Designing a minibinder against phage P2 GpR

The starting design is a 74-residue minibinder with no reliably predicted position on its target, the P2 phage tail completion protein R (GpR). All structures and outcomes here come from computation, with no assay behind them.

Target: MSKLQCLTQFLKANLPERVWKTEFTSEMDEIQFIPAQKEVGLDQYQMLIQKFEAVIAWGRFPYRELDPRYIPLLINAWLAEQDNVLGESNLEQEPPSMTVDVDGETAVVVVTLSLAEPIVMKEDTLGIIPFEGKKWSIVDPQIGFAEHADIYRDVKDDN

Starting binder: GETIKVRVILVRPGDISSYRTRVEVGTPLREAFEEFAEDHGLDLDADDYKLSSIIAERPKSIYKRVLVIVAEQQ

Predicted starting complex, target first:
């Protein structure tokens, strides 16, 4: 979810405003939790990799005003700067796939891709996870590579 | 018969939703949409929708196709 939120923010920051004046969704689908244990710091332990299919869709994309191929281009530019969690874990990677269904002056555009992020726990005496004689709590993921607030707080006001 | 997994993109005013459903191979598109609606407890009238089906093939695997049904409320 947080990695998907970051990708969604990146798309909102780099596609024209009119692209967002239609029905839009960004969803996780087919979520898997894959065991992938390793020490990642003195007090942190990676327990799982969360892998999911991201589904990003527009109801009325203005394809005559903007080439929809900008979407996979932006996604691949973003992916190139991410940690390669899927490849480093020998998990199957599916490249972004785009479906364009034209209806008059607009199109339904559907993009799917595989995303993954590690789930890390931190040693915490107040934590609810018992493991190896200690108590642990989840480490919240950082929001994206943008340093300001996510777009859901206020796309129009944010910075 | 054989069933396949299908993604349904449902477009209504102010909303777009994605669903996974199973469709028996050979089912007409309208019937597949009606069965999808029933399976998901959705009260949808197929006469109100433009239905399209799209087959996307993955470059790395010939054994799996992604079939998408786009249902756009008219």
């Amino acid at each position: 979810m947080s990695k998907l939120q970051c990708l969604t923010q990146f798309l909102k920051a780099n596609l024209p405003e009119r692209v967002w004046k239609t029905e839009f969704t960004s969803e996780m689908d087919e979520i898997q939790f894959i065991p992938a244990q390793k020490e990642v710091g003195l007090d942190q332990y990676q327990m799982l990799i969360q892998k999911f299919e991201a589904v990003i869709a527009w109801g009325r994309f203005p394809y005559r005003e903007l080439d929809p191929r900008y979407i996979p281009l932006l996604i691949n530019a973003w992916l190139a700067e991410q940690d390669n969690v899927l490849g480093e874990s020998n998990l199957e990677q599916e490249p972004p796939s785009m479906t364009v269904d034209v209806d008059g002056e607009t199109a339904v555009v559907v993009v799917t891709l595989s995303l993954a992020e590690p789930i890390v726990m931190k040693e915490d005496t107040l934590g609810i996870i018992p493991f190896e004689g200690k108590k642990w709590s989840i480490v919240d993921p950082q929001i994206g590579f943008a340093e300001h607030a996510d777009i859901y707080r206020d796309v129009k006001d944010d910075n | 018969g054989e069933t396949i997994k299908v993604r349904v993109i449902l477009v209504r005013p102010g909303d777009i939703s994605s669903y996974r459903t199973r469709v028996e191979v050979g089912t007409p598109l309208r019937e597949a949409f009606e069965e999808f609606a029933e399976d998901h407890g959705l009260d949808l009238d197929a006469d109100d929708y433009k239905l399209s089906s799209i087959i996307a093939e993955r470059p790395k695997s010939i054994y799996k196709r992604v079939l998408v049904i786009v249902a756009e409320q008219q």

Each step makes replacements in the incumbent, the best binder so far, and is compared with it. Replacements carry forward only where stated.

1. What do Asp15 to Glu and Ser18 to Trp do in the binder's second strand? Predicted binding is reduced. Neither version docks convincingly, so contacts cannot explain why.

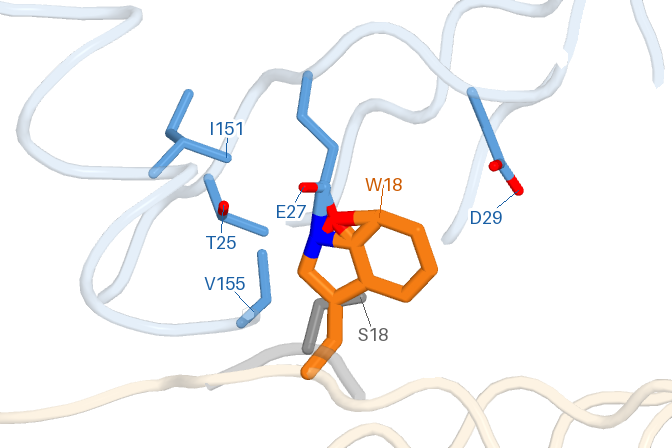
Ser18 to Trp (old side chain gray, new orange), with the old binder overlaid on the new pose near target Thr25, Glu27 and Asp29 (blue). In every panel, a dashed line is a polar contact in that particular model; only those that persist from model to model count as bonds in the text.

2. What about Ala56 to Ile, in the third strand of the still unplaced binder? It is expected to help and is kept. The binder now has a defined pose, though Ile56 only grazes target Ser97 and Thr99. Isoleucine's preference for strands may matter more than these contacts.

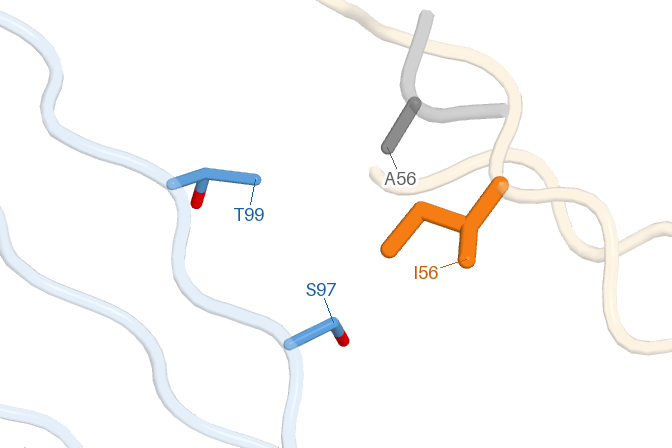
Ala56 to Ile beside target Ser97 and Thr99.

3. Second-strand Ile16 nestles against target Glu23, Phe24, Thr25, Ala57 and Trp58, while loop residue Pro59 brushes target Glu94; what follows from Ile16 to Ser with Pro59 to Tyr? The predicted effect is strongly negative. The pose becomes uncertain, plausibly because small, polar serine cannot cover that partly hydrophobic patch, though Tyr59 may contribute.

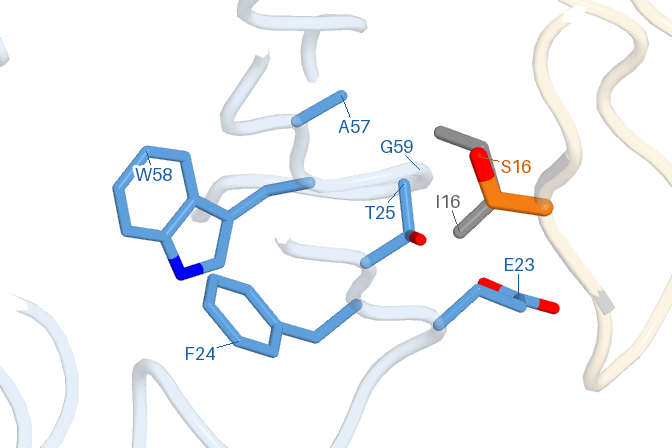
Ile16 to Ser, overlaid on the earlier pose near target Phe24, Ala57 and Trp58.

4. How does Ile16 to Phe alone fare against that same patch? It is predicted to be very damaging. No dependable pose remains, suggesting that the site needs isoleucine's shape as well as its hydrophobicity.

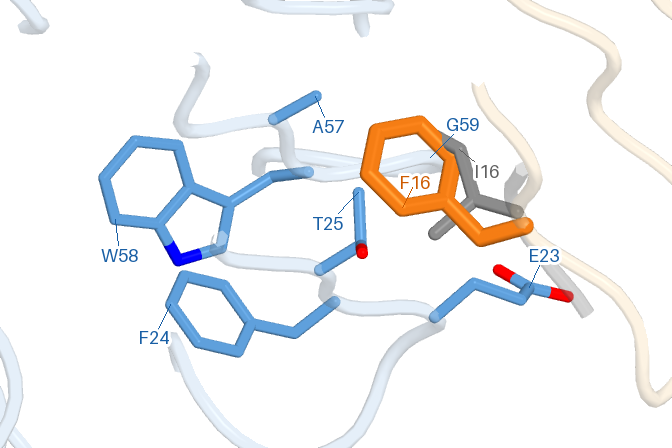
Ile16 to Phe, overlaid on the earlier pose near target Phe24, Ala57 and Trp58.

5. Loop residue Pro13 skims target Glu23, and third-strand Lys50 bonds to the target's Val102 backbone and Asp103 carboxylate; what comes of Pro13 to Asn with Lys50 to Ile? Predicted binding is greatly reduced. Docking becomes unreliable, perhaps through lost lysine bonds, a looser loop, or both.

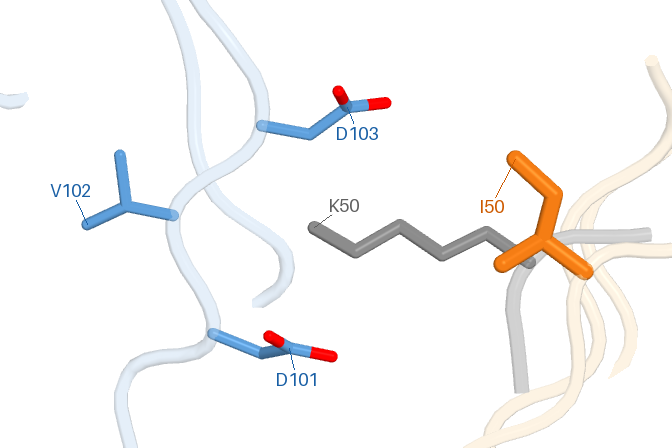
Lys50 to Ile beside target Asp101, Val102 and Asp103.

6. Second-strand Ser18 hardly reaches target Glu27 and Val55, so what does Ser18 to Ile do? Predicted binding is greatly improved, making this the incumbent. Ile18 rests against target Thr25, Glu27 and Val55, while binder Arg7 and Arg20 gain salt bridges to target Glu30 and Glu27, respectively. A branched hydrophobe probably fills space that serine leaves open; the tryptophan of step 1 may be too bulky.

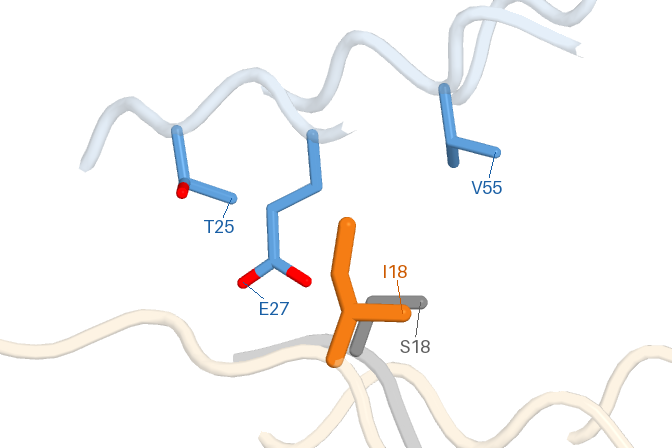
Ser18 to Ile beside target Thr25, Glu27 and Val55.

7. Fourth-strand Glu72 lies against the like-charged target Asp103; what happens with Glu72 to Arg? Predicted binding is essentially unchanged, and Glu72 stays. Arginine forms salt bridges with target Asp101 and Asp103, but losses elsewhere, including binder Lys50's hydrogen bond to target Val102, may cancel the benefit.

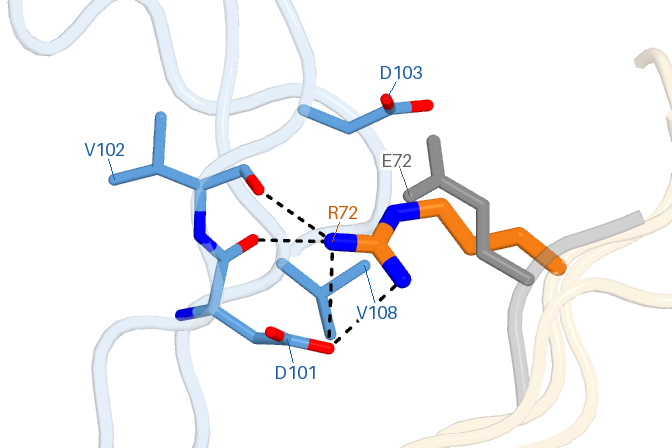
Glu72 to Arg beside target Asp101, Asp103 and Val108.

8. In a binder loop, Lys60 leans on target Glu92 and Glu94, and Ile62 on target Glu30 and Gln32; how do Lys60 to Gly and Ile62 to Lys fare? They are expected to hurt. Lys62 keeps the same neighbors, while Gly60 makes only backbone hydrogen bonds. Lost packing or added flexibility could be responsible.

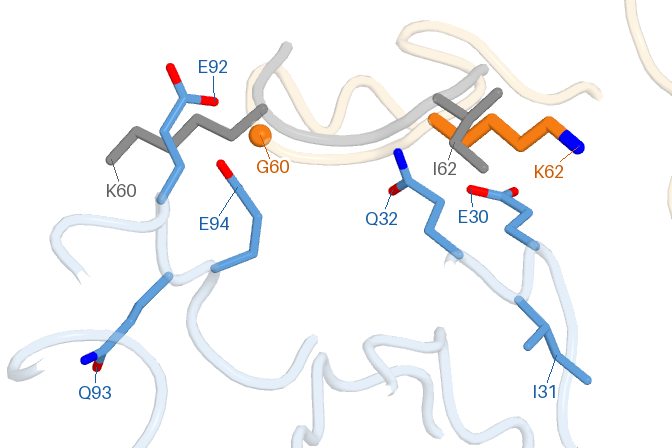
Lys60 to Gly and Ile62 to Lys near target Glu30, Gln32, Glu92 and Glu94.

9. First-strand Ile9 touches target Val110, and loop residue Ser61 hydrogen-bonds to target Glu53; what of Ile9 to Val with Ser61 to Tyr? The pair is predicted to be very harmful. Val9 retains its partner, and Tyr61 reaches target Glu53, Glu94 and Ser114. Binder Arg7 and Arg58 switch partners, so the ring may disturb its surroundings, though neither replacement is tested alone.

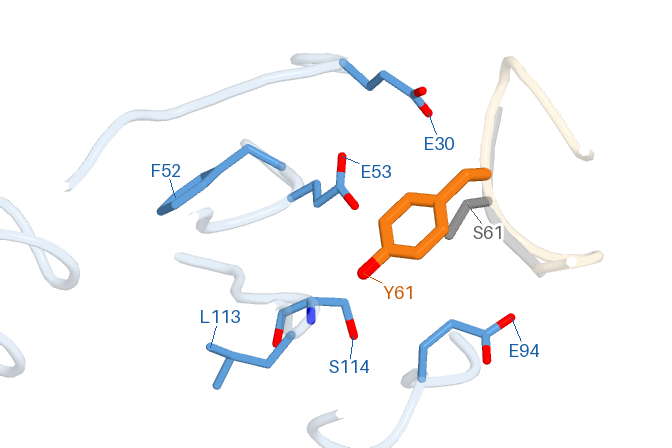
Ser61 to Tyr beside target Glu53, Glu94 and Ser114.

10. With Ile16 on the target's Phe24 and Trp58 patch and Lys60 against target Glu92 and Glu94, what do Ile16 to Pro and Lys60 to Met bring? Predicted binding is sharply reduced. The binder has no settled placement. Proline lacks a backbone amide hydrogen and may distort the strand, although methionine's share is unknown.

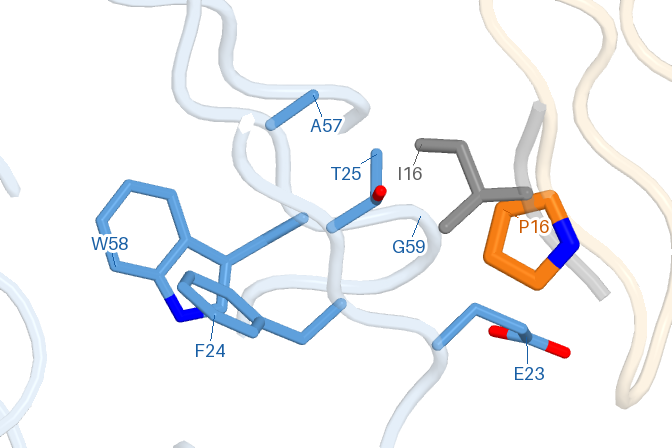
Ile16 to Pro, overlaid on the earlier pose near target Phe24, Ala57 and Trp58.

11. In the fourth strand, Val68 has no lasting target contact, while Val70 sits on target Asp101 and Val108; what results from Val68 to Gln with Val70 to Ile? The predicted effect is markedly negative. The binder shifts, and neither new residue steadily meets the target. Position 70 may lack room for an extra carbon.

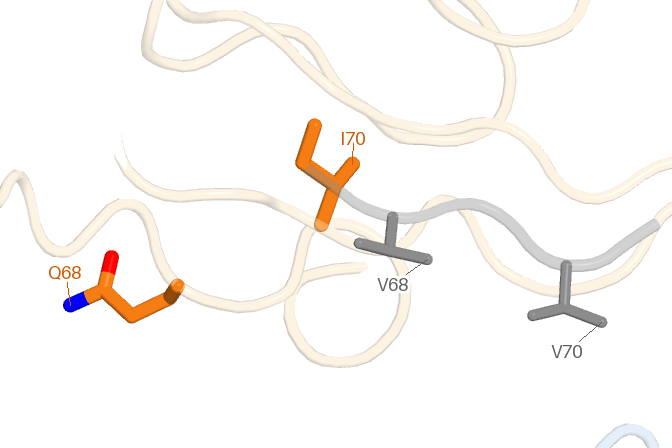
Val68 to Gln and Val70 to Ile, with the old binder overlaid on the new pose and no target residue close enough to draw.

12. What does Lys50 to Ile do alone, given lysine's bonds to target Val102 and Asp103? It is predicted to be harmful. Ile50 merely brushes target Asp103, and the missing hydrogen bond and salt bridge probably explain the decline.

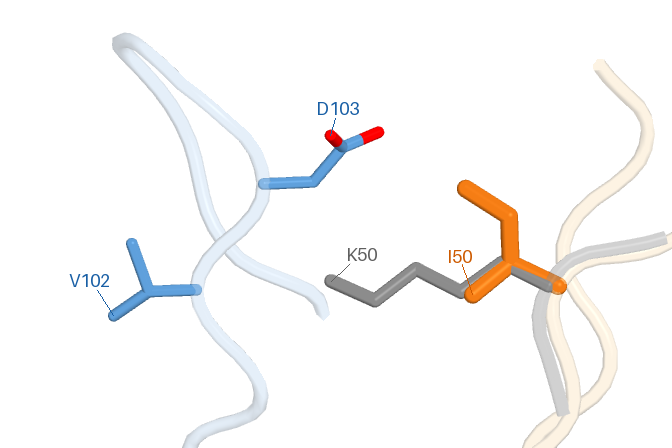
Lys50 to Ile beside target Val102 and Asp103.

13. Loop residue Arg58 pairs with target Glu53 and contacts target Glu94, Pro95 and Thr112, while Lys60 meets target Glu92 and Glu94; what about Arg58 to Tyr with Lys60 to Tyr? They are expected to hurt badly. Both rings find contacts, but the salt bridge disappears. Removing positive charge likely suits this acidic surface poorly.

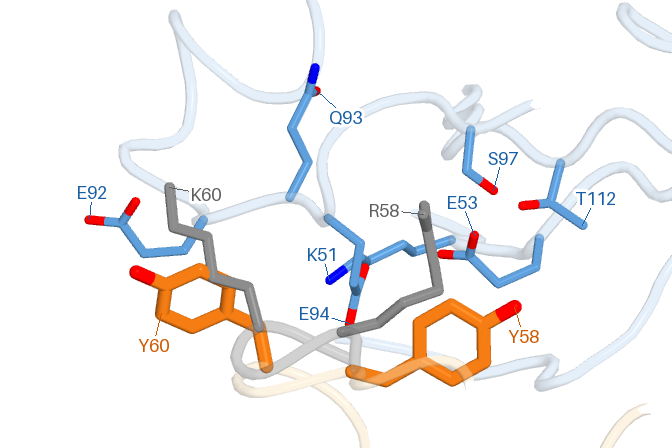
Arg58 to Tyr and Lys60 to Tyr near target Glu53, Glu92 and Glu94.

14. First-strand Lys5 forms salt bridges with target Asp29 and Glu30; how does Lys5 to Arg compare? The predicted effect is negative. Arg5 pairs only with target Asp29, suggesting that geometry matters alongside charge.

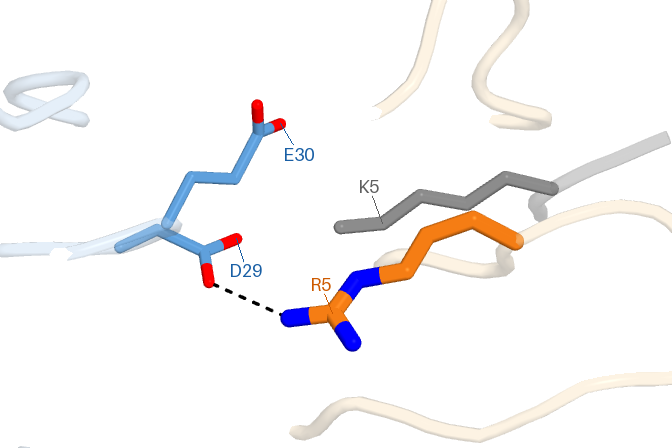
Lys5 to Arg beside target Asp29 and Glu30.

15. Third-strand Ile54 grazes target Thr99, and Val68 lacks a steady partner; what do Ile54 to Lys and Val68 to Gln do together? They are predicted to be advantageous, and both join the incumbent. Lys54 still makes little contact, whereas Gln68 hydrogen-bonds to target Thr99 and lies against target Val110. Those contacts or the added positive charge may help. Since step 11 also includes Gln68, Ile70 looks the likelier cause of that decline.

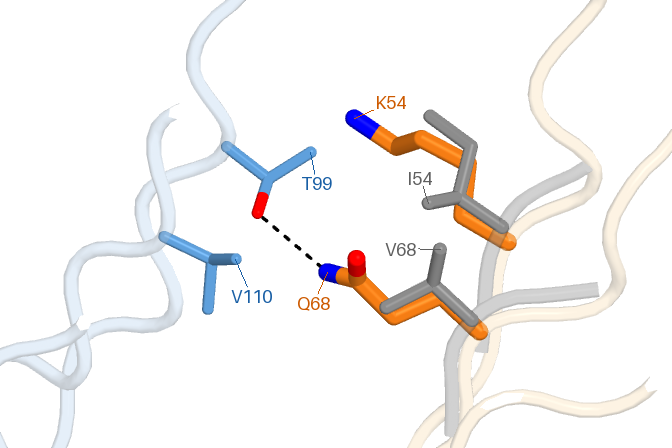
Ile54 to Lys and Val68 to Gln near target Thr99 and Val110.

16. Second-strand Asp15 only skims target Glu23; what follows from Asp15 to Val? It is predicted to be tolerated, without clear gain, so Asp15 stays. Valine is equally peripheral, which probably explains the indifference.

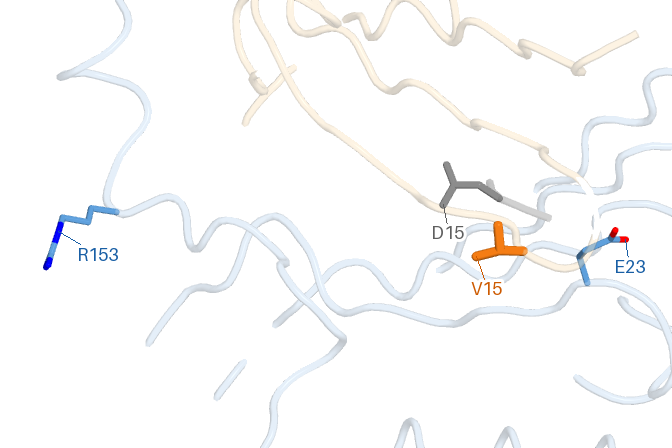
Asp15 to Val beside target Glu23 and Arg153.

17. Ile16 and Ile18 cover the target surface around Phe24, Thr25, Val55 and Trp58; how do Ile16 to Arg and Ile18 to Lys fare? Predicted binding is severely reduced. No trustworthy pose emerges, probably because long, charged side chains fit this patch poorly despite nearby acids.

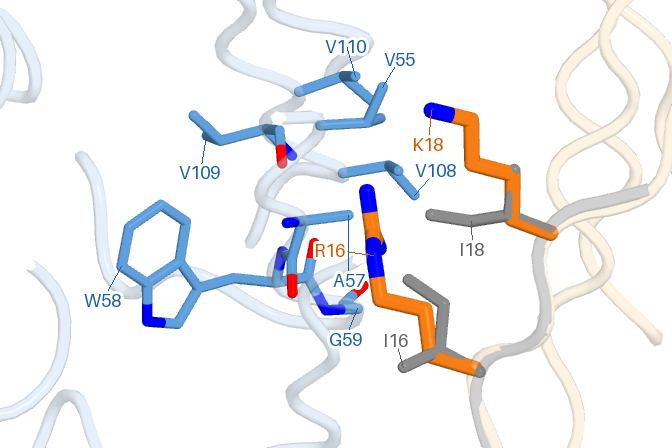
Ile16 to Arg and Ile18 to Lys, overlaid on the earlier pose near target Val55, Ala57 and Trp58.

The best design overall comes from step 15 and carries Ser18 to Ile, Ile54 to Lys, Ala56 to Ile and Val68 to Gln. Its interface is confidently modelled, and predicted binding is far better than at the start.

Final binder: GETIKVRVILVRPGDISIYRTRVEVGTPLREAFEEFAEDHGLDLDADDYKLSSKIIERPKSIYKRVLQIVAEQQ

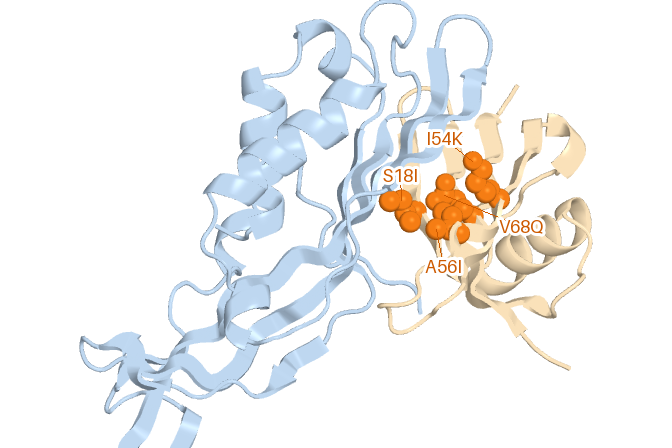
The final complex, with the target pale blue, the binder pale orange and side chains that differ from the start as orange spheres.

The predictions favor a binder with branched hydrophobic side chains at its center: Ile16 by target Phe24, Ala57 and Trp58, Ile18 by target Thr25 and Val55, and compact Val70 by target Val108. They also favor isoleucine at binder position 56, despite its slight contact, and Lys54 with Gln68 as a pair.

Around that center, they favor positive charges placed to reach target acids: Lys5 to target Asp29 and Glu30, Arg7 and Arg58 to target Glu53, Arg20 to target Glu27, Lys50 to target Asp103, and Lys60 by target Glu92 and Glu94. They discourage replacing Ile16, putting charge on the central patch, and the tested combinations that bring tyrosine or glycine into binder positions 58 to 61. Extra salt bridges alone, as Arg72 shows, need not improve predicted binding.